The target was ubiquitin-conjugating enzyme E2 2.

Target sequence: MSSTAHRRLLQEYRTLTNNPPDGISAGPISEDDMLHWEAIIQGPEGTPFEGGVYPAELKFPKDYPLAPPTMRFVGCEVWHPNVYPSGLVCISILHPPGDDPNHYEHASERWSPIQSVEKILISVMSMLAEPNDESPANVEAAKMWRERRQEYDGRVKNNVKEMLGL

Starting binder sequence: GLTEEEKKFLEFLEAYLKKLEKQMDKAKTSFEVDRLYFKGIKEVLSQKPVEGSGLVRKAILRVIELMKKKAEEVREALRQ

Predicted starting complex, target first:
Amino acid sequence: MSSTAHRRLLQEYRTLTNNPPDGISAGPISEDDMLHWEAIIQGPEGTPFEGGVYPAELKFPKDYPLAPPTMRFVGCEVWHPNVYPSGLVCISILHPPGDDPNHYEHASERWSPIQSVEKILISVMSMLAEPNDESPANVEAAKMWRERRQEYDGRVKNNVKEMLGL
Amino acid sequence: GLTEEEKKFLEFLEAYLKKLEKQMDKAKTSFEVDRLYFKGIKEVLSQKPVEGSGLVRKAILRVIELMKKKAEEVREALRQ
Repeated sequence: MSSTAHRRLLQEYRTLTNNPPDGISAGPISEDDMLHWEAIIQGPEGTPFEGGVYPAELKFPKDYPLAPPTMRFVGCEVWHPNVYPSGLVCISILHPPGDDPNHYEHASERWSPIQSVEKILISVMSMLAEPNDESPANVEAAKMWRERRQEYDGRVKNNVKEMLGL
Repeated sequence: GLTEEEKKFLEFLEAYLKKLEKQMDKAKTSFEVDRLYFKGIKEVLSQKPVEGSGLVRKAILRVIELMKKKAEEVREALRQ
């Protein structure tokens, strides 16, 4: 149990409820456990995710904000190069700080204690619109996105239809 | 014109939204509002709506947006 993590997350929750970003909602599942949150992300307009509503769970480490949470889409398939088949989101802001001697070019968006849940969720929304296919979490989705874009869009749009029962 | 199946589903959405809004009006904390909002999203998404209806799809999205707006209104009222 960390009073720093609890106080920081309560502050972030208050900020999110006072000034909620468009297309994003998040908060703890229970007042008694600030380390586990639910989130909802709306699919960005102009993408095949448009019209989709994507539930996710965030799990915070006890030493938050020194380390980032994990984030996982739940309840439906998110077919995307940067989302593991399990639903786990793989983007740089969710990557713990540390050495990466192979890819120094991408350091500005990695986790740091000044980041926030709000910034994570905005980054995930941006990820849905602009996949990074160079180091994919889902190789098959990345290949489809790169090489068979119409088929990729079709699968994502079909998932939206199934989500909404269409 | 709407099919009977479409009409019935749209009536369900409207009734569910009204029920949820009444529950939100009784909430005493932001956590209670959030739980109701997330429950409402999950409930609407779990339904088996009319296949192939673009109007029903738009109604689902509109109801979800109205749930969010209501949640924000109640949270603001609780802060006052």

Nothing here was measured: every structure and outcome came from structure prediction.

The first step changed the binder's Phe31 to Ile, Phe38 to Tyr and Lys68 to Arg. Phe31 had rested on the target's Tyr13, Pro28 and Glu31, and Phe38 on its Ser25, Ala26, Glu38 and Ile40, while Lys68 only grazed it. Together the replacements hurt predicted binding. The variant could not be placed reliably, perhaps because both phenyl rings were altered at once.

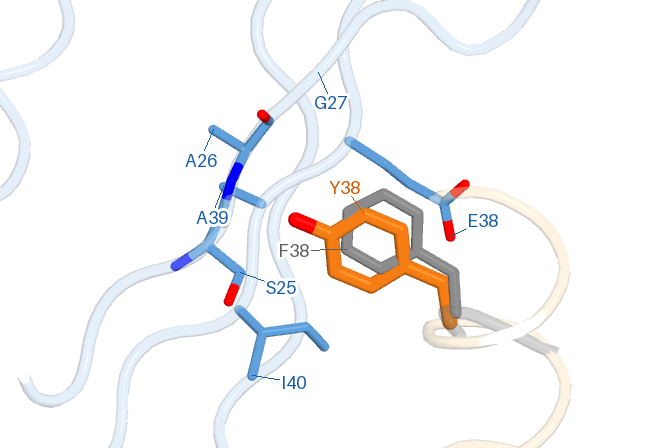
Phe38 to Tyr, overlaid on the earlier pose near the target's Ser25, Ala26, Glu38 and Ile40, with the old side chain gray, the new one orange and target residues blue. Only one of the repeated predictions is pictured each time, with dashes for its possible hydrogen bonds; a bond that most other predictions lack is treated as absent in the text.

The second step returned to the starting design and changed Phe38 to Met, along with Pro49 to Ser in a loop that lay against the target's Leu164 and Gly165. With these in place, the binder was expected to bind worse. Its position was again uncertain. Methionine lacks a flat ring and serine loosens a backbone, so either could have been responsible.

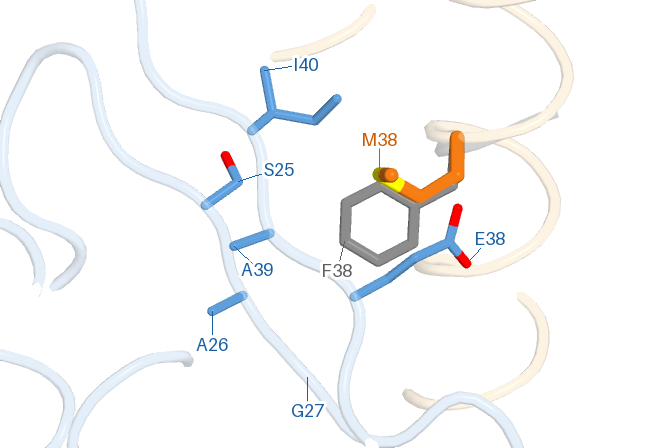
Phe38 to Met, overlaid on the earlier pose beside the target's Ala26, Glu38 and Ile40.

Next came Ser30 to Leu, Gly40 to Ala and Arg57 to Leu. Ser30 had made a backbone hydrogen bond to the target's Tyr13, Gly40 had no lasting contact, and Arg57 lay on the target's Leu164 and Leu166. According to the prediction, this variant bound far better, and it became the running best. Leu30 settled on the target's Thr17, while Leu57 kept both leucine contacts and added a hydrogen bond between its backbone and that of Leu164. A nonpolar side chain plausibly suited that patch, and alanine may have steadied the second helix, but the credit could not be divided.

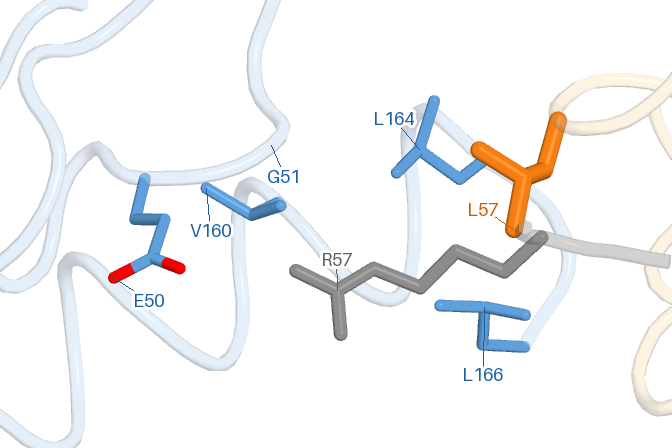
Arg57 to Leu, with the target's Val160, Leu164 and Leu166.

The fourth step, built on that design, changed Arg35 to Leu, Lys42 to Arg and Leu57 to Phe. Arg35 and Lys42 had both formed salt bridges with the target's Glu38, and Arg35 also bonded to the backbone of its Pro28; Leu57 held the two target leucines. The computed result was a large loss in affinity. Arg42 kept its bridge, but Leu35 retained only a contact with the target's Ile29, and Phe57 lost Leu166. Giving up the polar bonds of Arg35 probably contributed.

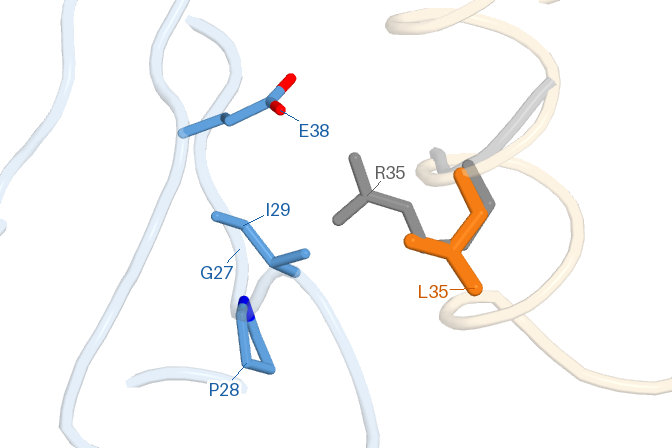
Arg35 to Leu, with the target's Pro28, Ile29 and Glu38.

The fifth step combined Phe31 to Trp, Phe38 to Leu and Glu51 to Ala. The phenylalanines had covered the target around Pro28 and Ala26, respectively, whereas Glu51 just brushed its Gly165. Predicted binding worsened sharply. No dependable pose emerged, suggesting that a larger ring at one site or the loss of a ring at the other fitted poorly.

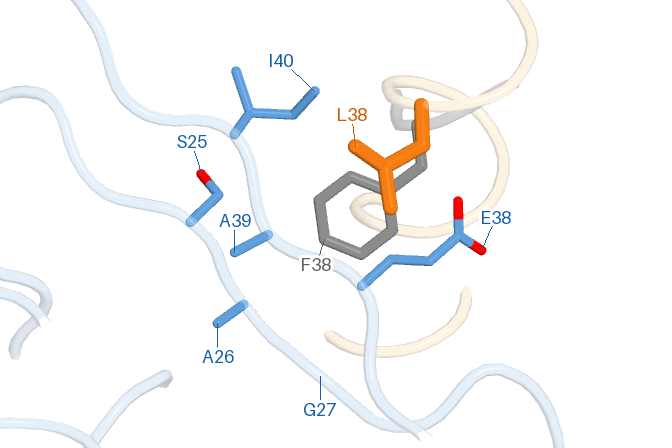
Phe38 to Leu, overlaid on the earlier pose near the target's Ala26, Ala39 and Ile40.

Glu51 to Arg, Leu57 to Phe and Arg75 to Asn followed. Besides the contacts of Glu51 and Leu57 near the target's C terminus, this involved Arg75, which had bonded to the backbone of the target's Thr17 and leaned on Asn18 and Pro20. Modelled binding was far weaker than that of the running best. Arg51 remained peripheral and Phe57 kept the leucine's contacts, but Asn75 scarcely met the target, probably being too short.

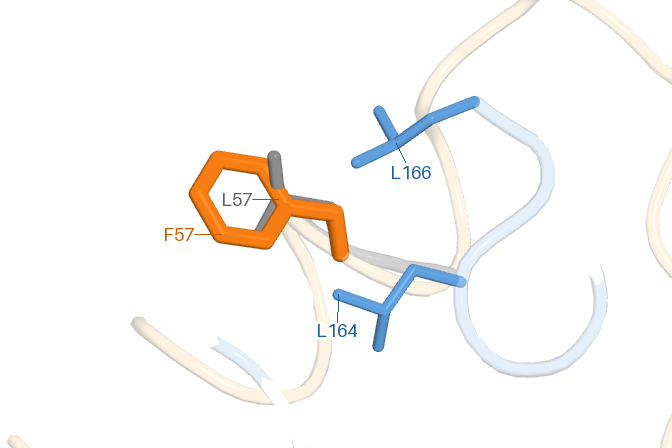
Leu57 to Phe, with the target's Leu164 and Leu166.

The seventh step concerned Leu30 to Met, Asp34 to Asn and Leu45 to Ile. On the target, Leu30 had touched Thr17, Asp34 had hydrogen-bonded to Tyr13, and Leu45 had met Pro55 and Met163. The set weakened predicted binding. All three new residues kept those partners, although the binder's Leu57 lost its backbone bond to Leu164. Small shifts in fit may have mattered, but the contacts gave no clear cause.

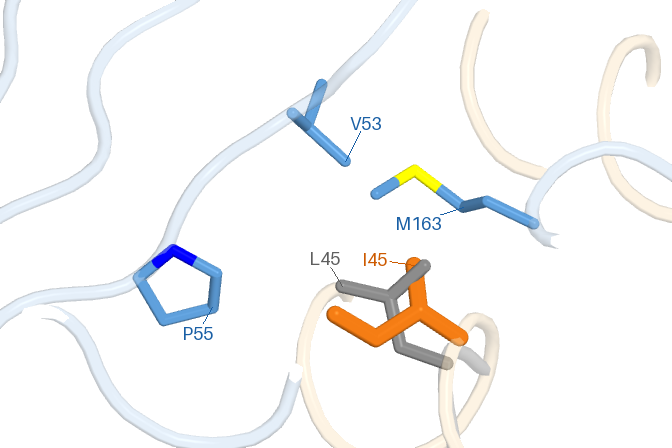
Leu45 to Ile, with the target's Val53, Pro55 and Met163.

The eighth step paired Leu30 to Ile, beside the target's Thr17, with Val50 to Pro, at a loop position that skimmed its Gly165. So altered, the binder was expected to bind far worse. Ile30 still reached Thr17, but the binder's Gly52 lost a backbone bond to Gly165, and its Tyr37 and Leu45 left the target's Ile40 and Met163, respectively. Proline may have bent the loop out of register.

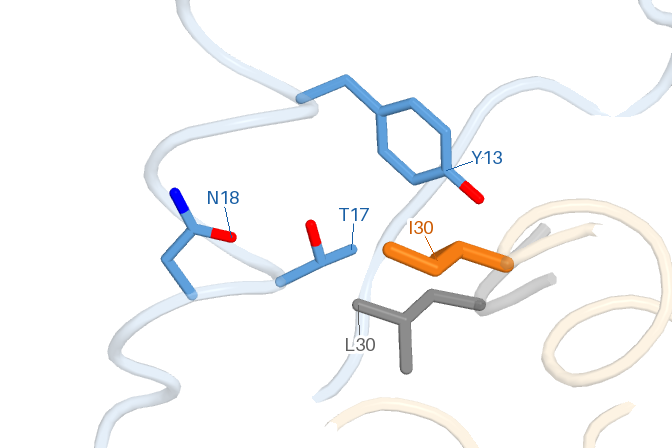
Leu30 to Ile, with the target's Tyr13, Thr17 and Asn18.

Lys42 to Asn and Arg75 to Lys came next, at the residues that had bonded to the target's Glu38 and Thr17. The prediction put this variant far below the running best. It had no trustworthy pose. Asparagine cannot form a salt bridge, and lysine offers fewer hydrogen-bond donors than arginine, so two polar anchors may have weakened together.

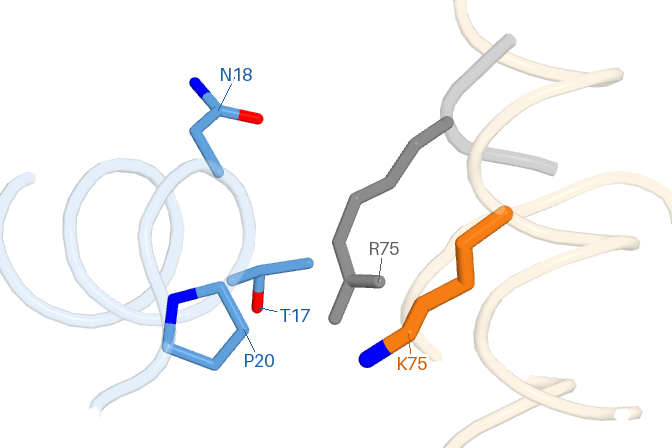
Arg75 to Lys, with the target's Thr17, Asn18 and Pro20.

The tenth step changed Arg35 to Met, Val50 to Phe and Leu57 to Asn. Arg35 had bridged to the target's Glu38, Val50 had grazed its Gly165, and Leu57 had covered its Leu164 and Leu166. The modelling pointed to a steep drop in affinity. The binder's placement was unresolved. Both removing the charge at 35 and putting a short polar group beside leucines were plausible causes.

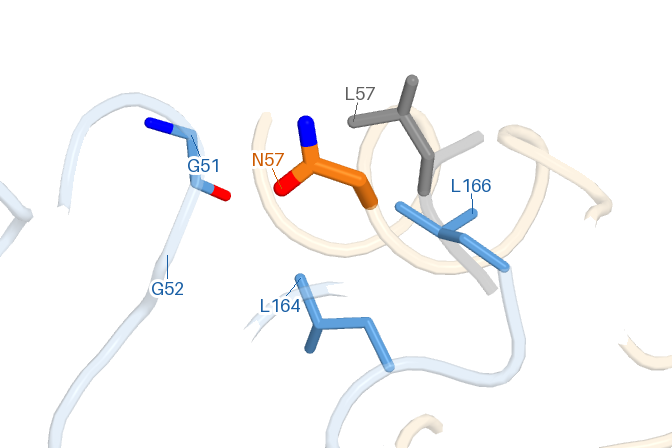
Leu57 to Asn, with the target's Leu164 and Leu166.

Ser53 to Ala and Gly54 to Leu then altered two loop residues whose backbones had hydrogen-bonded to that of the target's Gly165. The predicted verdict was much poorer binding. No reliable complex was obtained. Although these bonds used no side chains, they may have required a turn that glycine adopts more easily than other residues.

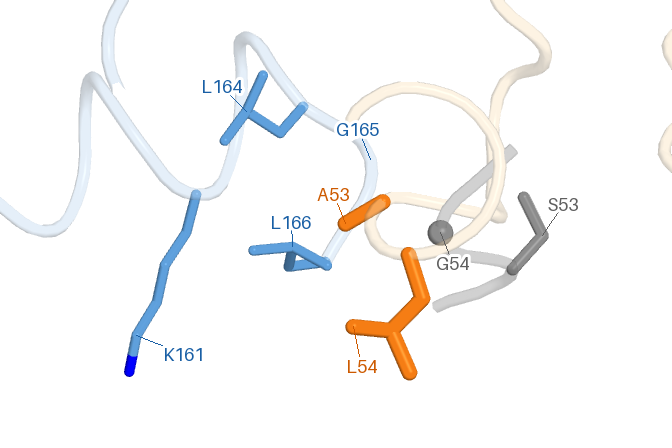
Ser53 to Ala and Gly54 to Leu, overlaid on the earlier pose near the target's Leu164, Gly165 and Leu166.

The twelfth step introduced Arg35 to Trp and Tyr37 to Asn. Arg35 had engaged the target's Pro28, Ile29 and Glu38, and Tyr37 its Ser25 and Ile40. Computed binding afterwards fell far short of the running best. The pose was uncertain, plausibly because tryptophan could not replace the salt bridge and asparagine offered little of the tyrosine's surface.

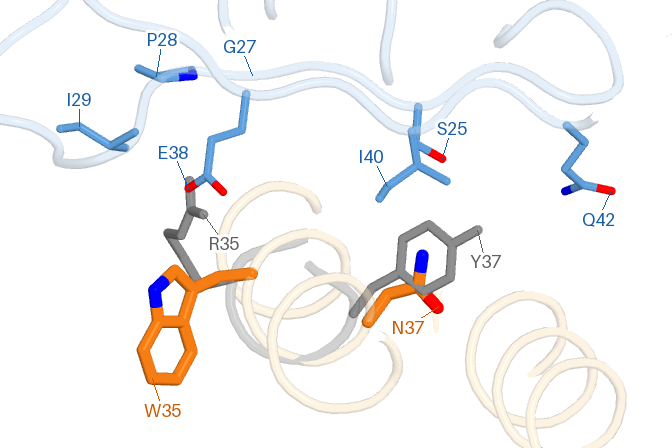
Arg35 to Trp and Tyr37 to Asn, overlaid on the earlier pose beside the target's Ser25, Ile29, Glu38 and Ile40.

The next pair was Phe31 to Ile and Gly54 to Ser. Phe31 had spanned the target's Tyr13, Pro28, Ser30 and Glu31, and Gly54 had bonded to its Gly165. This badly hurt predicted binding. The binder could not be positioned with confidence. Both positions had figured in earlier losses, consistent with a need for the ring, the glycine or both.

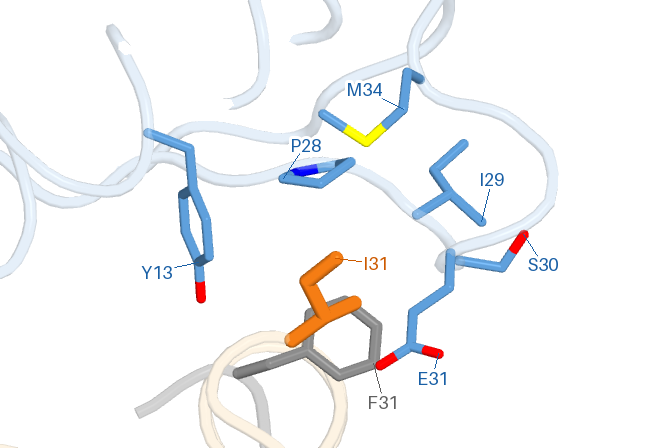
Phe31 to Ile, with the target's Tyr13, Pro28, Ser30 and Glu31.

The fourteenth step made Asp34 to Glu, Pro49 to Gly and Met67 to Asp. On the target, Asp34 had bonded to Tyr13, Pro49 had rested on Gly165, and Met67 had lightly touched Ser25. With these replacements, the binder was expected to bind much more weakly. Glu34 preserved the hydrogen bond, while Gly49 and Asp67 held no contact. A floppier loop, or aspartate's poor fit to a helix, may have cost more than the contacts showed.

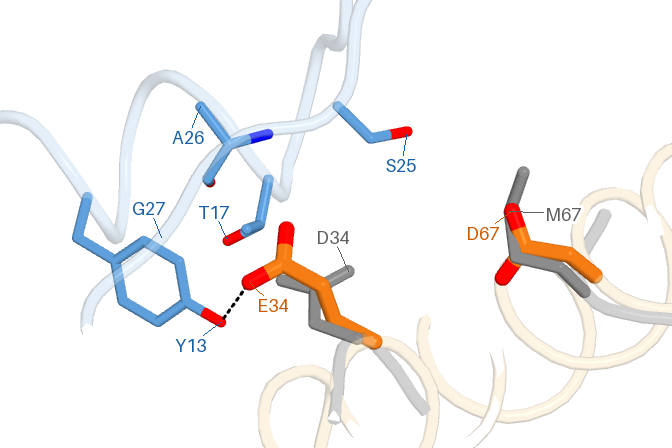
Asp34 to Glu and Met67 to Asp, with the target's Tyr13, Thr17 and Ser25.

Leu2 to Met and Val56 to Thr followed. Leu2 had made no regular contact, and Val56 had lain against the target's Leu164. According to the prediction, the variant bound better, and it became the running best. Met2 stayed off the target and Thr56 kept Leu164, while the binder's Pro49 lost its contact with Gly165. Threonine preserves valine's shape while adding a hydroxyl, but the contacts did not explain the gain.

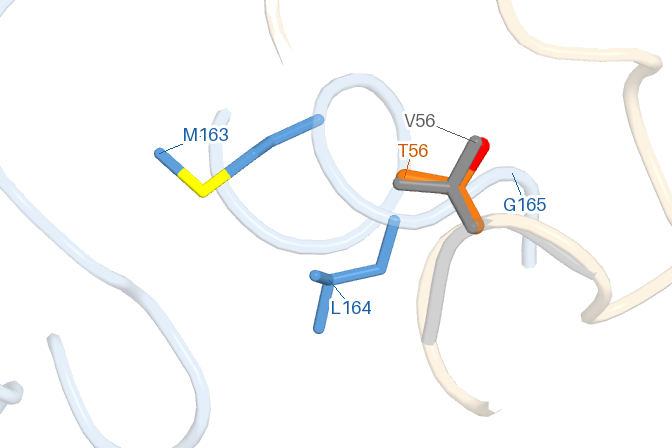
Val56 to Thr, with the target's Met163, Leu164 and Gly165.

From that design, the sixteenth step changed Phe31 to Lys, Val50 to Thr and Met67 to Gln. Phe31 had covered the target's Tyr13 and its loop from Pro28 to Glu31; the other two made only glancing contacts. The computed reading was a large loss in affinity. Thr50 and Gln67 stayed marginal. Lys31 formed a salt bridge with the target's Glu31 but left most of that loop, and the binder's Arg35 lost its bonds to Ile29 and Glu38. The new ion pair apparently could not repay those losses.

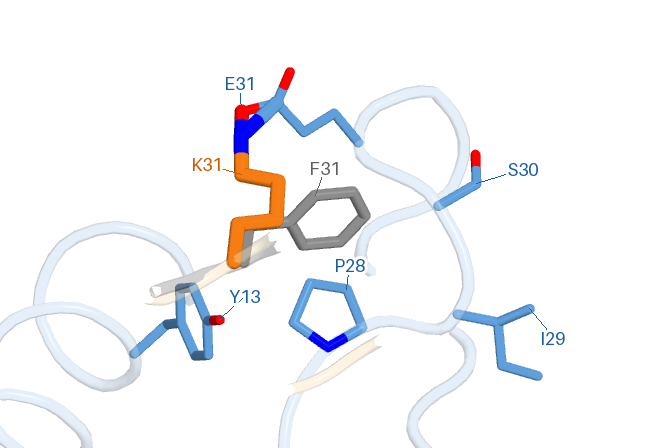
Phe31 to Lys, with the target's Tyr13, Pro28, Ile29 and Glu31.

Ile41 to Phe and Thr56 to Leu then enlarged residues that had touched the target's Ile40 and Leu164, respectively. Predicted binding worsened greatly. Both contacts survived and Phe41 also reached the target's Val53, but the binder's Leu45 lost Pro55 and Met163, and its Ser53 lost the bond to Gly165. The added bulk may have pushed neighbouring residues away from the target.

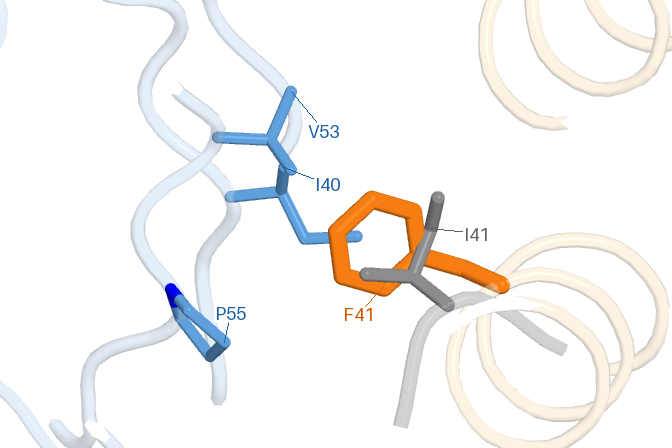
Ile41 to Phe, with the target's Ile40, Val53 and Pro55.

The eighteenth step changed Leu30 to Ser, Val50 to Ile and Leu57 to Lys. These had met the target at Thr17, faintly at Gly165, and at Leu164 and Leu166. Modelled binding was far worse than that of the running best. The binder took a different pose, with Ser30 on the target's Pro20, Ile50 out of contact and Lys57 touching only Leu166. Restoring polar residues at both sites probably undid what the leucines had provided.

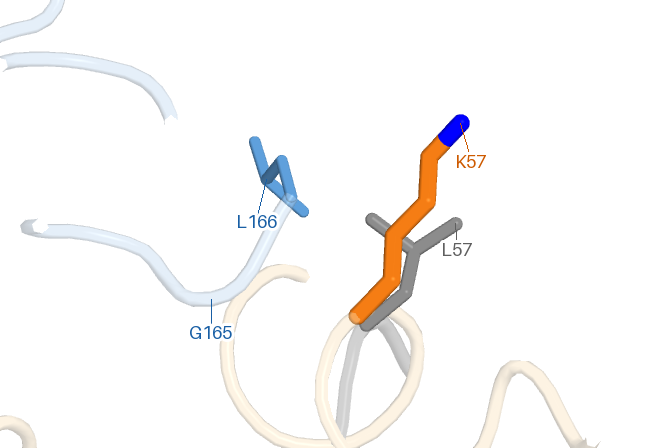
Leu57 to Lys, with the old binder overlaid on the new pose beside the target's Gly165 and Leu166.

The best design overall came from the fifteenth step and carried Leu2 to Met, Ser30 to Leu, Gly40 to Ala, Val56 to Thr and Arg57 to Leu. It was predicted to bind far better than the start, with a confidently modelled interface.

Final binder sequence: GMTEEEKKFLEFLEAYLKKLEKQMDKAKTLFEVDRLYFKAIKEVLSQKPVEGSGLTLKAILRVIELMKKKAEEVREALRQ

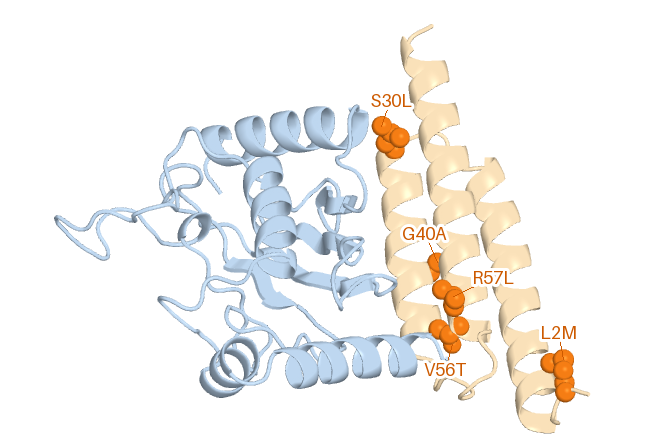
The final complex, with the target pale blue, the binder pale orange and side chains that differ from the start as orange spheres.

The predictions favored a binder whose second helix laid nonpolar side chains across the target: Leu30 on Thr17, Phe31 on Tyr13 and the loop following Pro28, Tyr37, Phe38 and Ile41 on the strands around Ile40, and Leu45 on Val53, Pro55 and Met163. They also favored polar anchors, with the binder's Asp34 bonded to Tyr13, Arg35 and Lys42 paired with Glu38, and Arg75 reaching the backbone of Thr17. At the target's C terminus, the preferred arrangement was the binder's Gly52, Ser53 and Gly54 bonding through their backbones to Gly165, followed by a compact Thr56 and an aliphatic Leu57 against Leu164.

Because replacements always came in groups, each preference remained an inference. The predictions argued against replacing the binder's phenylalanines at 31 and 38, removing its positive charges at 35 and 42, shortening Arg75, disturbing Pro49 or Gly54, adding bulk at 41 or 56, and putting a polar or aromatic side chain at 57.